# Nanobody designs against a bacterial endonuclease

The target was a bacterial endonuclease, possibly a single domain of it: MSWFVYILECRNQSLYTGMTNDLEKRVNLHRNGKAAAYTRSFGVTGLVYSEACATKSKALKREAQIKK

Starting nanobody (VHH), numbered sequentially along the chain: QVQLQESGGGLVQAGGSLRLSCAASGSLSNVLMYGWYRQAPGKEREFVATIASSGSTNYADSVKGRFTISRDNAKNTVYLQMNSLKPEDTAVYYCAVFLLTDDDGYHLERYWGQGTQVTVSS

Predicted complex (target, then binder):
Amino acid sequence: MSWFVYILECRNQSLYTGMTNDLEKRVNLHRNGKAAAYTRSFGVTGLVYSEACATKSKALKREAQIKK
Amino acid sequence: QVQLQESGGGLVQAGGSLRLSCAASGSLSNVLMYGWYRQAPGKEREFVATIASSGSTNYADSVKGRFTISRDNAKNTVYLQMNSLKPEDTAVYYCAVFLLTDDDGYHLERYWGQGTQVTVSS
Repeated sequence: MSWFVYILECRNQSLYTGMTNDLEKRVNLHRNGKAAAYTRSFGVTGLVYSEACATKSKALKREAQIKK
Repeated sequence: QVQLQESGGGLVQAGGSLRLSCAASGSLSNVLMYGWYRQAPGKEREFVATIASSGSTNYADSVKGRFTISRDNAKNTVYLQMNSLKPEDTAVYYCAVFLLTDDDGYHLERYWGQGTQVTVSS
């Protein structure tokens, strides 16, 4: 099972970083306002970055590096 | 410091093509991705296309199938090939680079170019 770290562009020009094991489904939830309060409040304009990670642990570390 | 220089903008008729270039210089270690954004009059800047250091690309829905982002790693240059242009593509186009810096822990920094005007007449 592959894990992904991703970055979304929001309509207020901010960036939202997340991780998931099903990138397409998770991005669609964000686009529909059903994933996080932040992306629901500001809206998603698009997926700007994704990176595959072999394990959940690696994805968590990578997400933390990008979010900070 | 990072500097980005866009070129290739201009006036073109609908249905036409343009190729934008962005030359990047400065401290370019740890590049996560390059991107193109655009801002039309009276609107907020919007994502157009990105290319990751891995080569993976992402596009806004409004430009998929018409625009292609690419890069020349040897020259630190990123390109945007814009085909089948429409009047609604009229905007100032900005190049961006996203760096993952490691000064006091990691954080993402985004640097912008000065922009190049693209005008598509009907």

Binding was never measured, and every structure and outcome here came from a computational prediction.

## 1. Y106G/E109R

The first design carried Y106G/E109R, and its predicted binding to the target was enhanced. Both positions lay in the nanobody's CDR3. Y106 had rested against the target's helical Q65, whereas glycine only grazed Q65 and K68. Position 109 made no lasting contact as either glutamate or arginine.

These contacts did not explain the gain. Glycine may have let the loop settle more comfortably, or the charge reversal may have helped indirectly. Both replacements were carried forward.

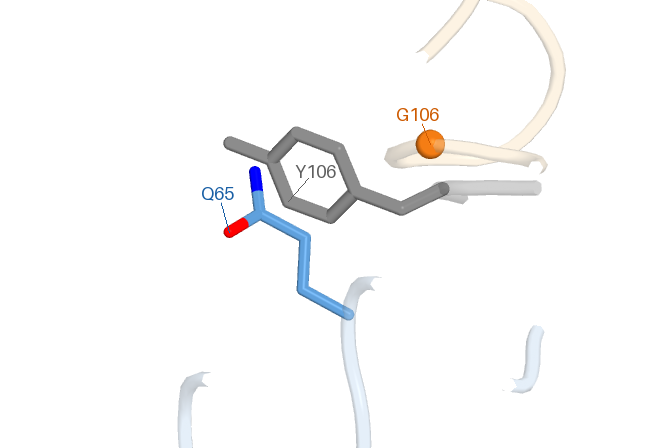
Y106G near the target's Q65, with the old side chain in gray, the new one in orange and target residues in blue. Dashes in these pictures mark polar contacts in a single prediction; a bond that most other predictions lack is treated as absent in the text.

## 2. T50W/N58M

The next change was T50W/N58M, and the predicted outcome was a steep decline in binding. In CDR2, T50 had lain against the target's V48 and hydrogen-bonded to its backbone, while N58 had touched L47 and V48 on the same strand. The new design could not be placed reliably on the target.

Tryptophan is far larger than threonine and lacks its hydroxyl, so it may have disrupted a close fit to the strand. A cost from methionine could not be excluded.

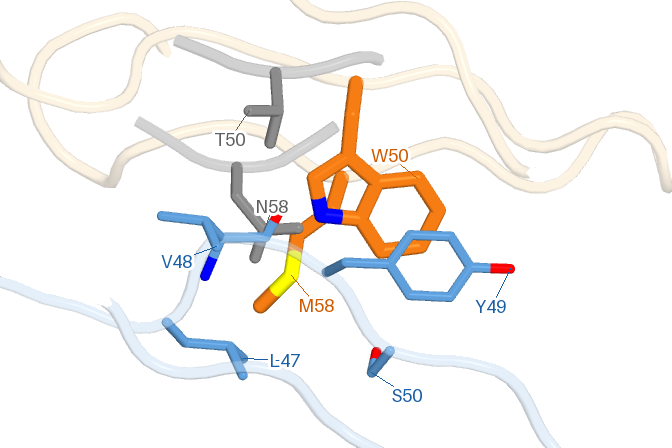
T50W/N58M beside the target's L47, V48, Y49 and S50.

## 3. T50L/G105W

Once T50L/G105W was made, the modelled interaction was severely undermined, and no dependable binding arrangement emerged. Leucine could offer the target's V48 a hydrophobic surface, but its side chain could not supply threonine's hydrogen bond. In CDR3, G105 had only brushed the target's Q65, and tryptophan added bulk while restricting the loop's backbone. Either replacement could have been responsible.

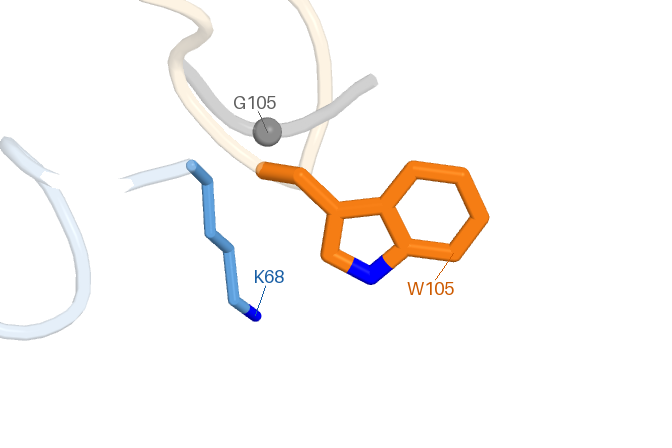
G105W near the target's K68.

## 4. L108Y/R110M

When L108Y/R110M was introduced into the best design so far, predicted binding was greatly weakened. L108 in CDR3 had sat against the target's I66. Nearby, R110 had formed a salt bridge with the target's E9, hydrogen-bonded to the backbone of Q13 and leaned on L15.

The variant's position was too uncertain to assign contacts. Methionine keeps a long, flexible chain but lacks arginine's charge and hydrogen-bond donors, and tyrosine may have been too large for leucine's place.

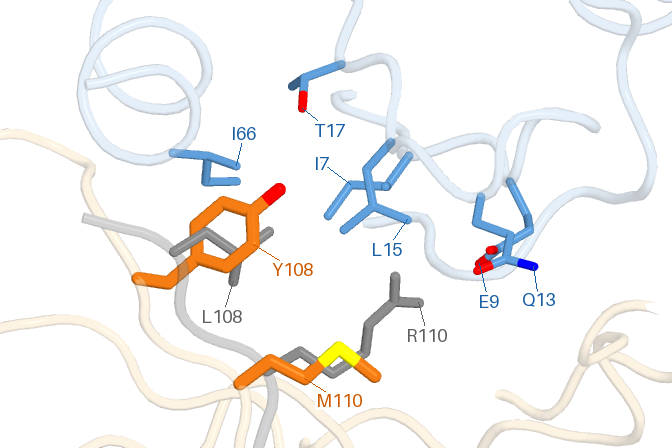
L108Y/R110M laid onto the earlier design's pose, with the target's E9, Q13, L15 and I66 among the residues drawn.

## 5. T50I/H107Q

The T50I/H107Q design was predicted to be strongly affinity-reducing, with no credible placement on the target. Isoleucine keeps threonine's branched shape but lacks the hydroxyl for bonding to the target's V48 backbone. H107 in CDR3 had lain along the target's K68 and hydrogen-bonded to its backbone, a geometry that glutamine might not reproduce.

The result was consistent with position 50 needing a small polar side chain, although the second replacement left the cause open.

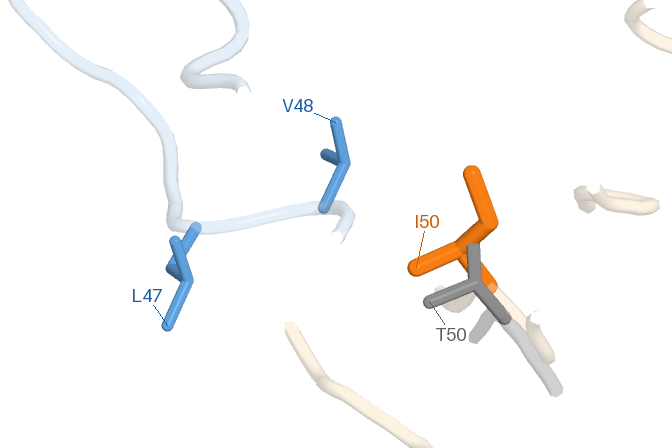
T50I next to the target's L47 and V48.

## 6. L100Y/L108Y

With L100Y/L108Y, computed binding was sharply diminished. Both CDR3 leucines had contacted the target's helix, L100 at Q65 and I66, and L108 at I66. The tyrosine version gave no trustworthy complex.

Leucine suits an aliphatic partner such as isoleucine. Two larger, rigid rings with polar tips may have crowded this patch, though their separate effects were unknown.

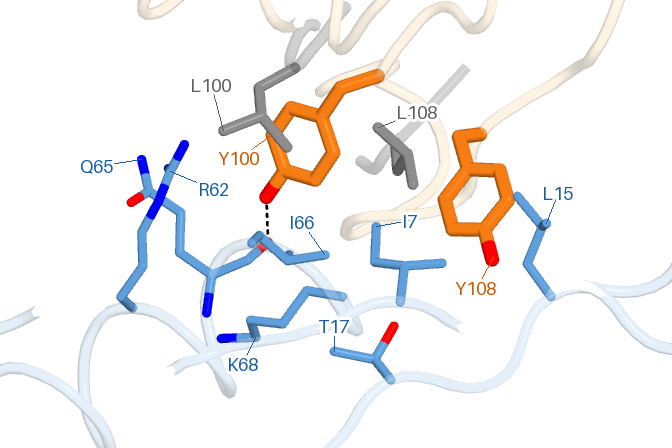
L100Y/L108Y with target residues including R62, Q65, I66 and K68.

## 7. H107E/L108W

The binder was next given H107E/L108W, and the expected result was a large decline in binding. The model could not settle on how it met the target. Glutamate replaced the histidine that had bonded to the target's K68 backbone, and tryptophan replaced the leucine against I66.

As with tyrosine, a large ring at 108 accompanied a large loss. That suggested limited room, but position 108 was never changed alone.

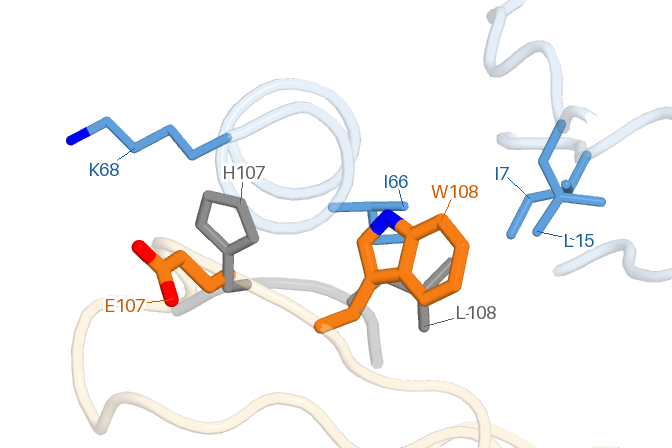
H107E/L108W near the target's I7, L15, I66 and K68.

## 8. N58G/R110K

Once N58G/R110K was in place, the predicted interaction was badly undermined, leaving the binding orientation unresolved. Glycine removed the CDR2 side chain that had touched the target's L47 and V48. Lysine kept the positive charge at 110, but it is shorter than arginine and may have been unable to reach the target's E9 and Q13 together. Retaining the charge was not enough to preserve this double variant.

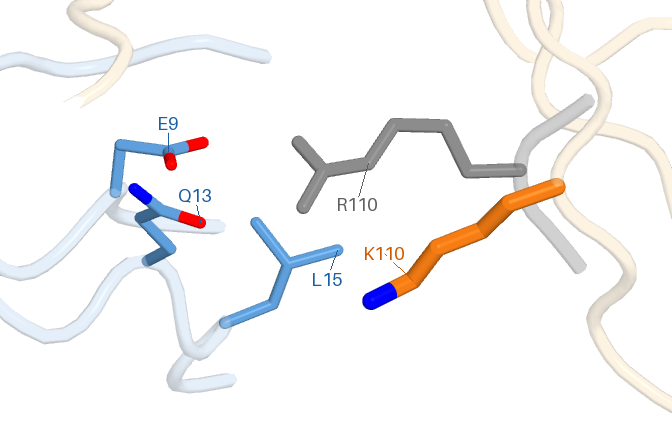
R110K facing the target's E9, Q13 and L15.

## 9. M33F

When M33F was introduced, predicted binding improved. This CDR1 position contacted the target's V48 and Y49 both before and after the replacement. A rigid aromatic ring probably covered that hydrophobic stretch of strand better than flexible methionine did.

Elsewhere, the binder's L32 gained contact with the target's I66, and the binder's D61 formed a salt bridge with the target's R31, while the binder's N58 lost touch with V48. M33F joined the best design so far.

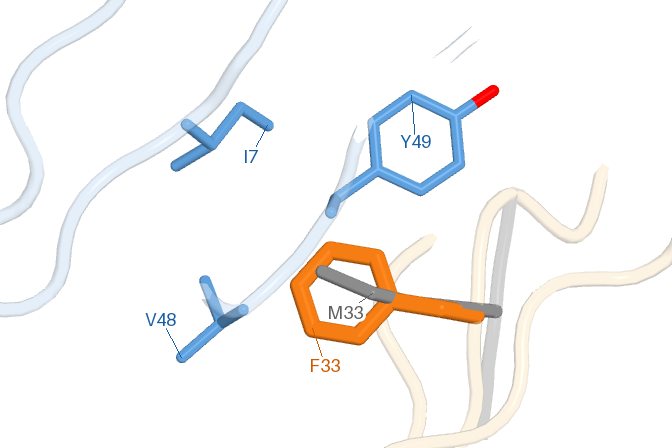
M33F with the target's I7, V48 and Y49.

## 10. G105R/R110L

The G105R/R110L design was computed to be markedly affinity-reducing, and its placement was unreliable. G105 had skimmed the target's Q65 and K68, so arginine there may have brought unwelcome bulk and charge near a lysine. Leucine at 110 could form neither the salt bridge to the target's E9 nor the side-chain hydrogen bond to Q13. Adding an arginine elsewhere in CDR3 did not make up for the combined disruption.

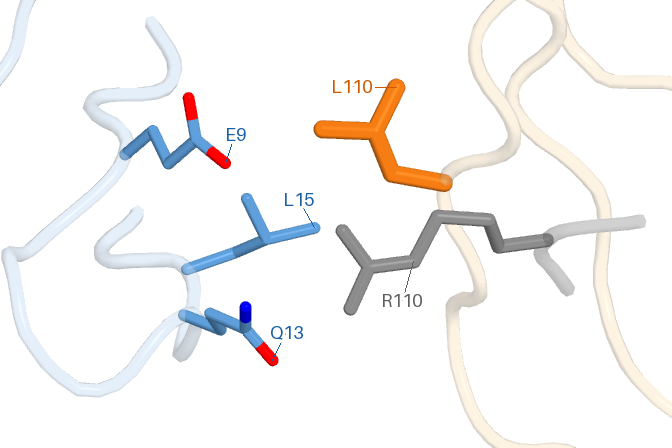
R110L beside the target's E9, Q13 and L15.

## 11. T50R

With T50R alone, predicted binding was greatly diminished. Arginine still touched the target's V48 and gained a salt bridge to E9 and a hydrogen bond to T45, but the bond to the V48 backbone disappeared and the nanobody shifted.

In the framework, Y37 and the backbone of R45 now reached the target's Q13, and F47 traded the target's E9 for T45. In CDR1, L32 lost the target's I66 and F33 lost Y49. The new polar contacts apparently did not repay the disturbed packing. Every replacement tried at 50 was larger than threonine and lacked its hydroxyl, so size and hydrogen bonding could not be separated.

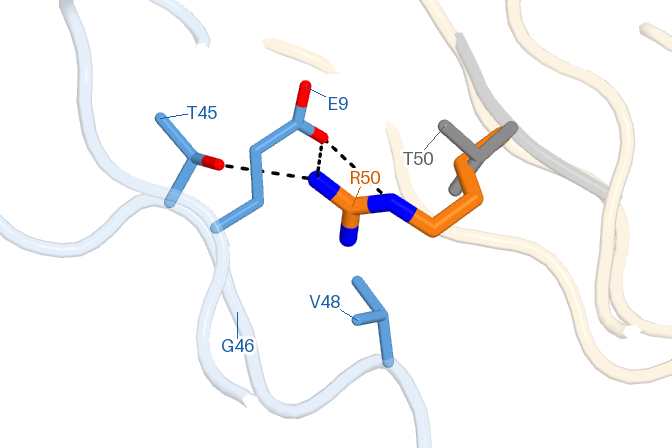
T50R with the old binder laid onto the new pose, showing the target's E9, T45, G46 and V48.

## 12. H107E

H107E was then made on its own, and the predicted outcome was a decline in binding. Histidine had rested against the target's K68, whereas glutamate hardly reached it and formed no salt bridge despite the opposite charge. The binder's R45 gained a backbone hydrogen bond to the target's Q13, but this did not offset the change.

Histidine's ring seemed to suit the lysine better than an acid did. The loss was milder than in design 7, hinting that L108W had added to that one, although the parent designs differed.

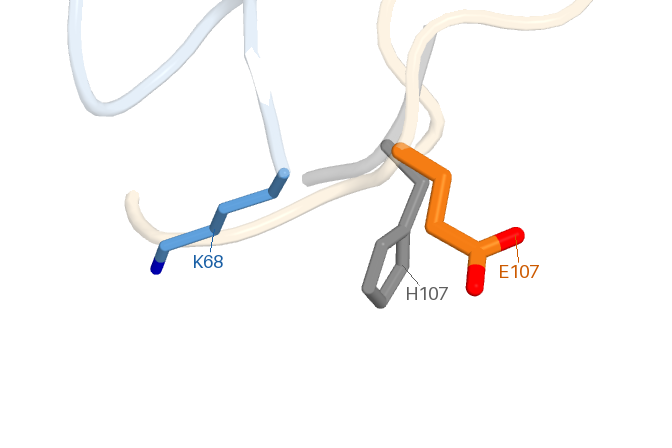
H107E beside the target's K68.

## 13. N58Y/T101R

Once N58Y/T101R was made, the modelled interaction was strengthened. N58 had by then touched only the target's L47. Tyrosine extended along L47, V48 and Y49 and hydrogen-bonded to the target's S50, including its backbone. The binder's R45 again bonded to the target's Q13, and CDR3 position 101 had no persistent contact before or after.

A broad ring tipped with a hydroxyl suited a strand offering both hydrophobic surface and polar groups. N58Y was therefore the likelier contributor, though it was not isolated. Both replacements were kept.

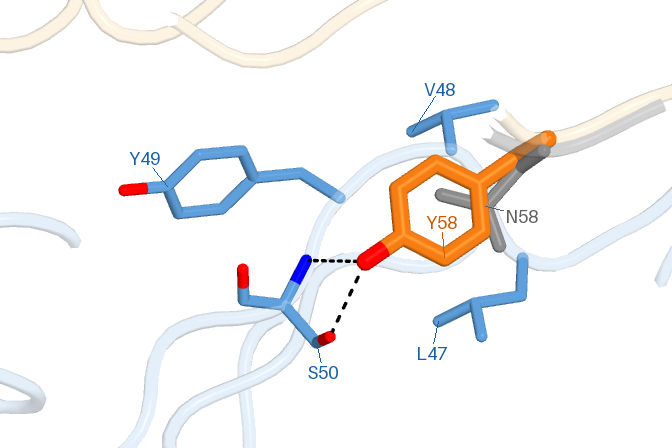
N58Y along the target's L47, V48, Y49 and S50.

## 14. L32I

When L32I was introduced into the best design so far, predicted binding weakened. Leucine in CDR1 had bridged the target's strand residue Y49 and helix residue I66, while isoleucine kept only Y49. The two side chains are the same size, but isoleucine branches closer to the backbone, which probably cost it the reach to the helix.

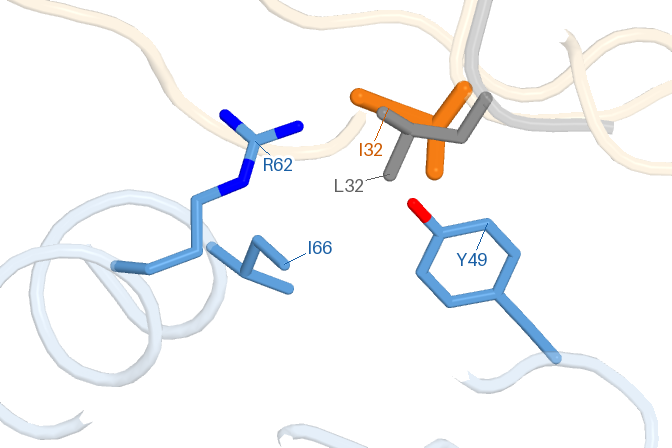
L32I with the target's Y49, R62 and I66.

## 15. F98I/R110S

The F98I/R110S design was expected to be heavily affinity-reducing, and no convincing complex was obtained. F98 and R110 in CDR3 had both lain against the target's L15, which by this stage was R110's only steady contact. Both replacements were smaller and plausibly left L15 poorly covered. This suggested that arginine's long side chain might matter for packing as well as for charge.

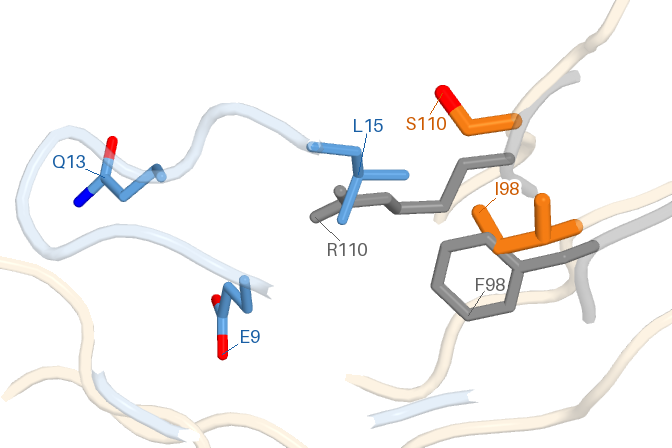
F98I/R110S near the target's E9, Q13 and L15.

## 16. L32A/R110N

With L32A/R110N, computed binding was drastically diminished, and the nanobody's position could not be established. Alanine was probably too short to span the target's Y49 and I66, and short, polar asparagine was a poor substitute for arginine against L15. Every design that replaced R110 had fared very poorly, though each also carried a second replacement.

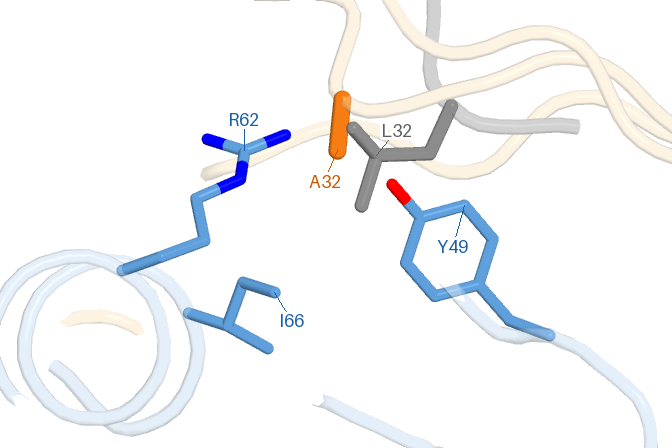
L32A with the target's Y49, R62 and I66.

## The resulting nanobody

Design 13 was the best overall, carrying M33F/N58Y/T101R/Y106G/E109R. It was predicted to bind far better than the starting nanobody, with moderate confidence in the modelled interface.

Its sequence was: QVQLQESGGGLVQAGGSLRLSCAASGSLSNVLFYGWYRQAPGKEREFVATIASSGSTYYADSVKGRFTISRDNAKNTVYLQMNSLKPEDTAVYYCAVFLLRDDDGGHLRRYWGQGTQVTVSS

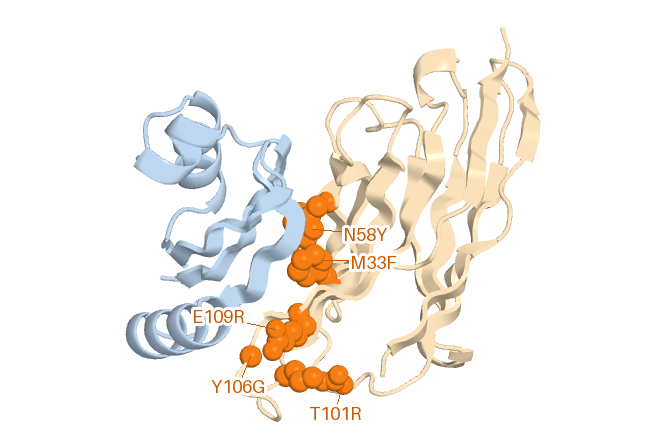
The whole final complex, with the target in pale blue, the binder in pale orange and side chains that differ from the start as orange spheres.

## What the target wanted from a binder

The predictions favored close coverage of the target's strand from L47 to S50. That meant phenylalanine at binder position 33, probably tyrosine at 58, and a small threonine at 50 bonding to the V48 backbone. Leucine at 32 linked this strand to the target's I66.

Along the target's helix and chain end, they favored leucine at binder position 100, histidine at 107 and, less certainly, leucine at 108. The target's L15 was covered by the binder's F98 and R110. Framework residues completed the interface, with Y37 and F47 at the target's E9, and E44 and R45 at Q13, but were never varied.

The clearest things to avoid were arginine at 50, isoleucine at 32 and glutamate at 107. Paired replacements also argued against other large residues at 50, bulk at 105, aromatic rings at 100 or 108, and giving up F98 or R110. Overall, the predictions favored extending contact along the strand while preserving the existing fit over adding charges that merely looked complementary.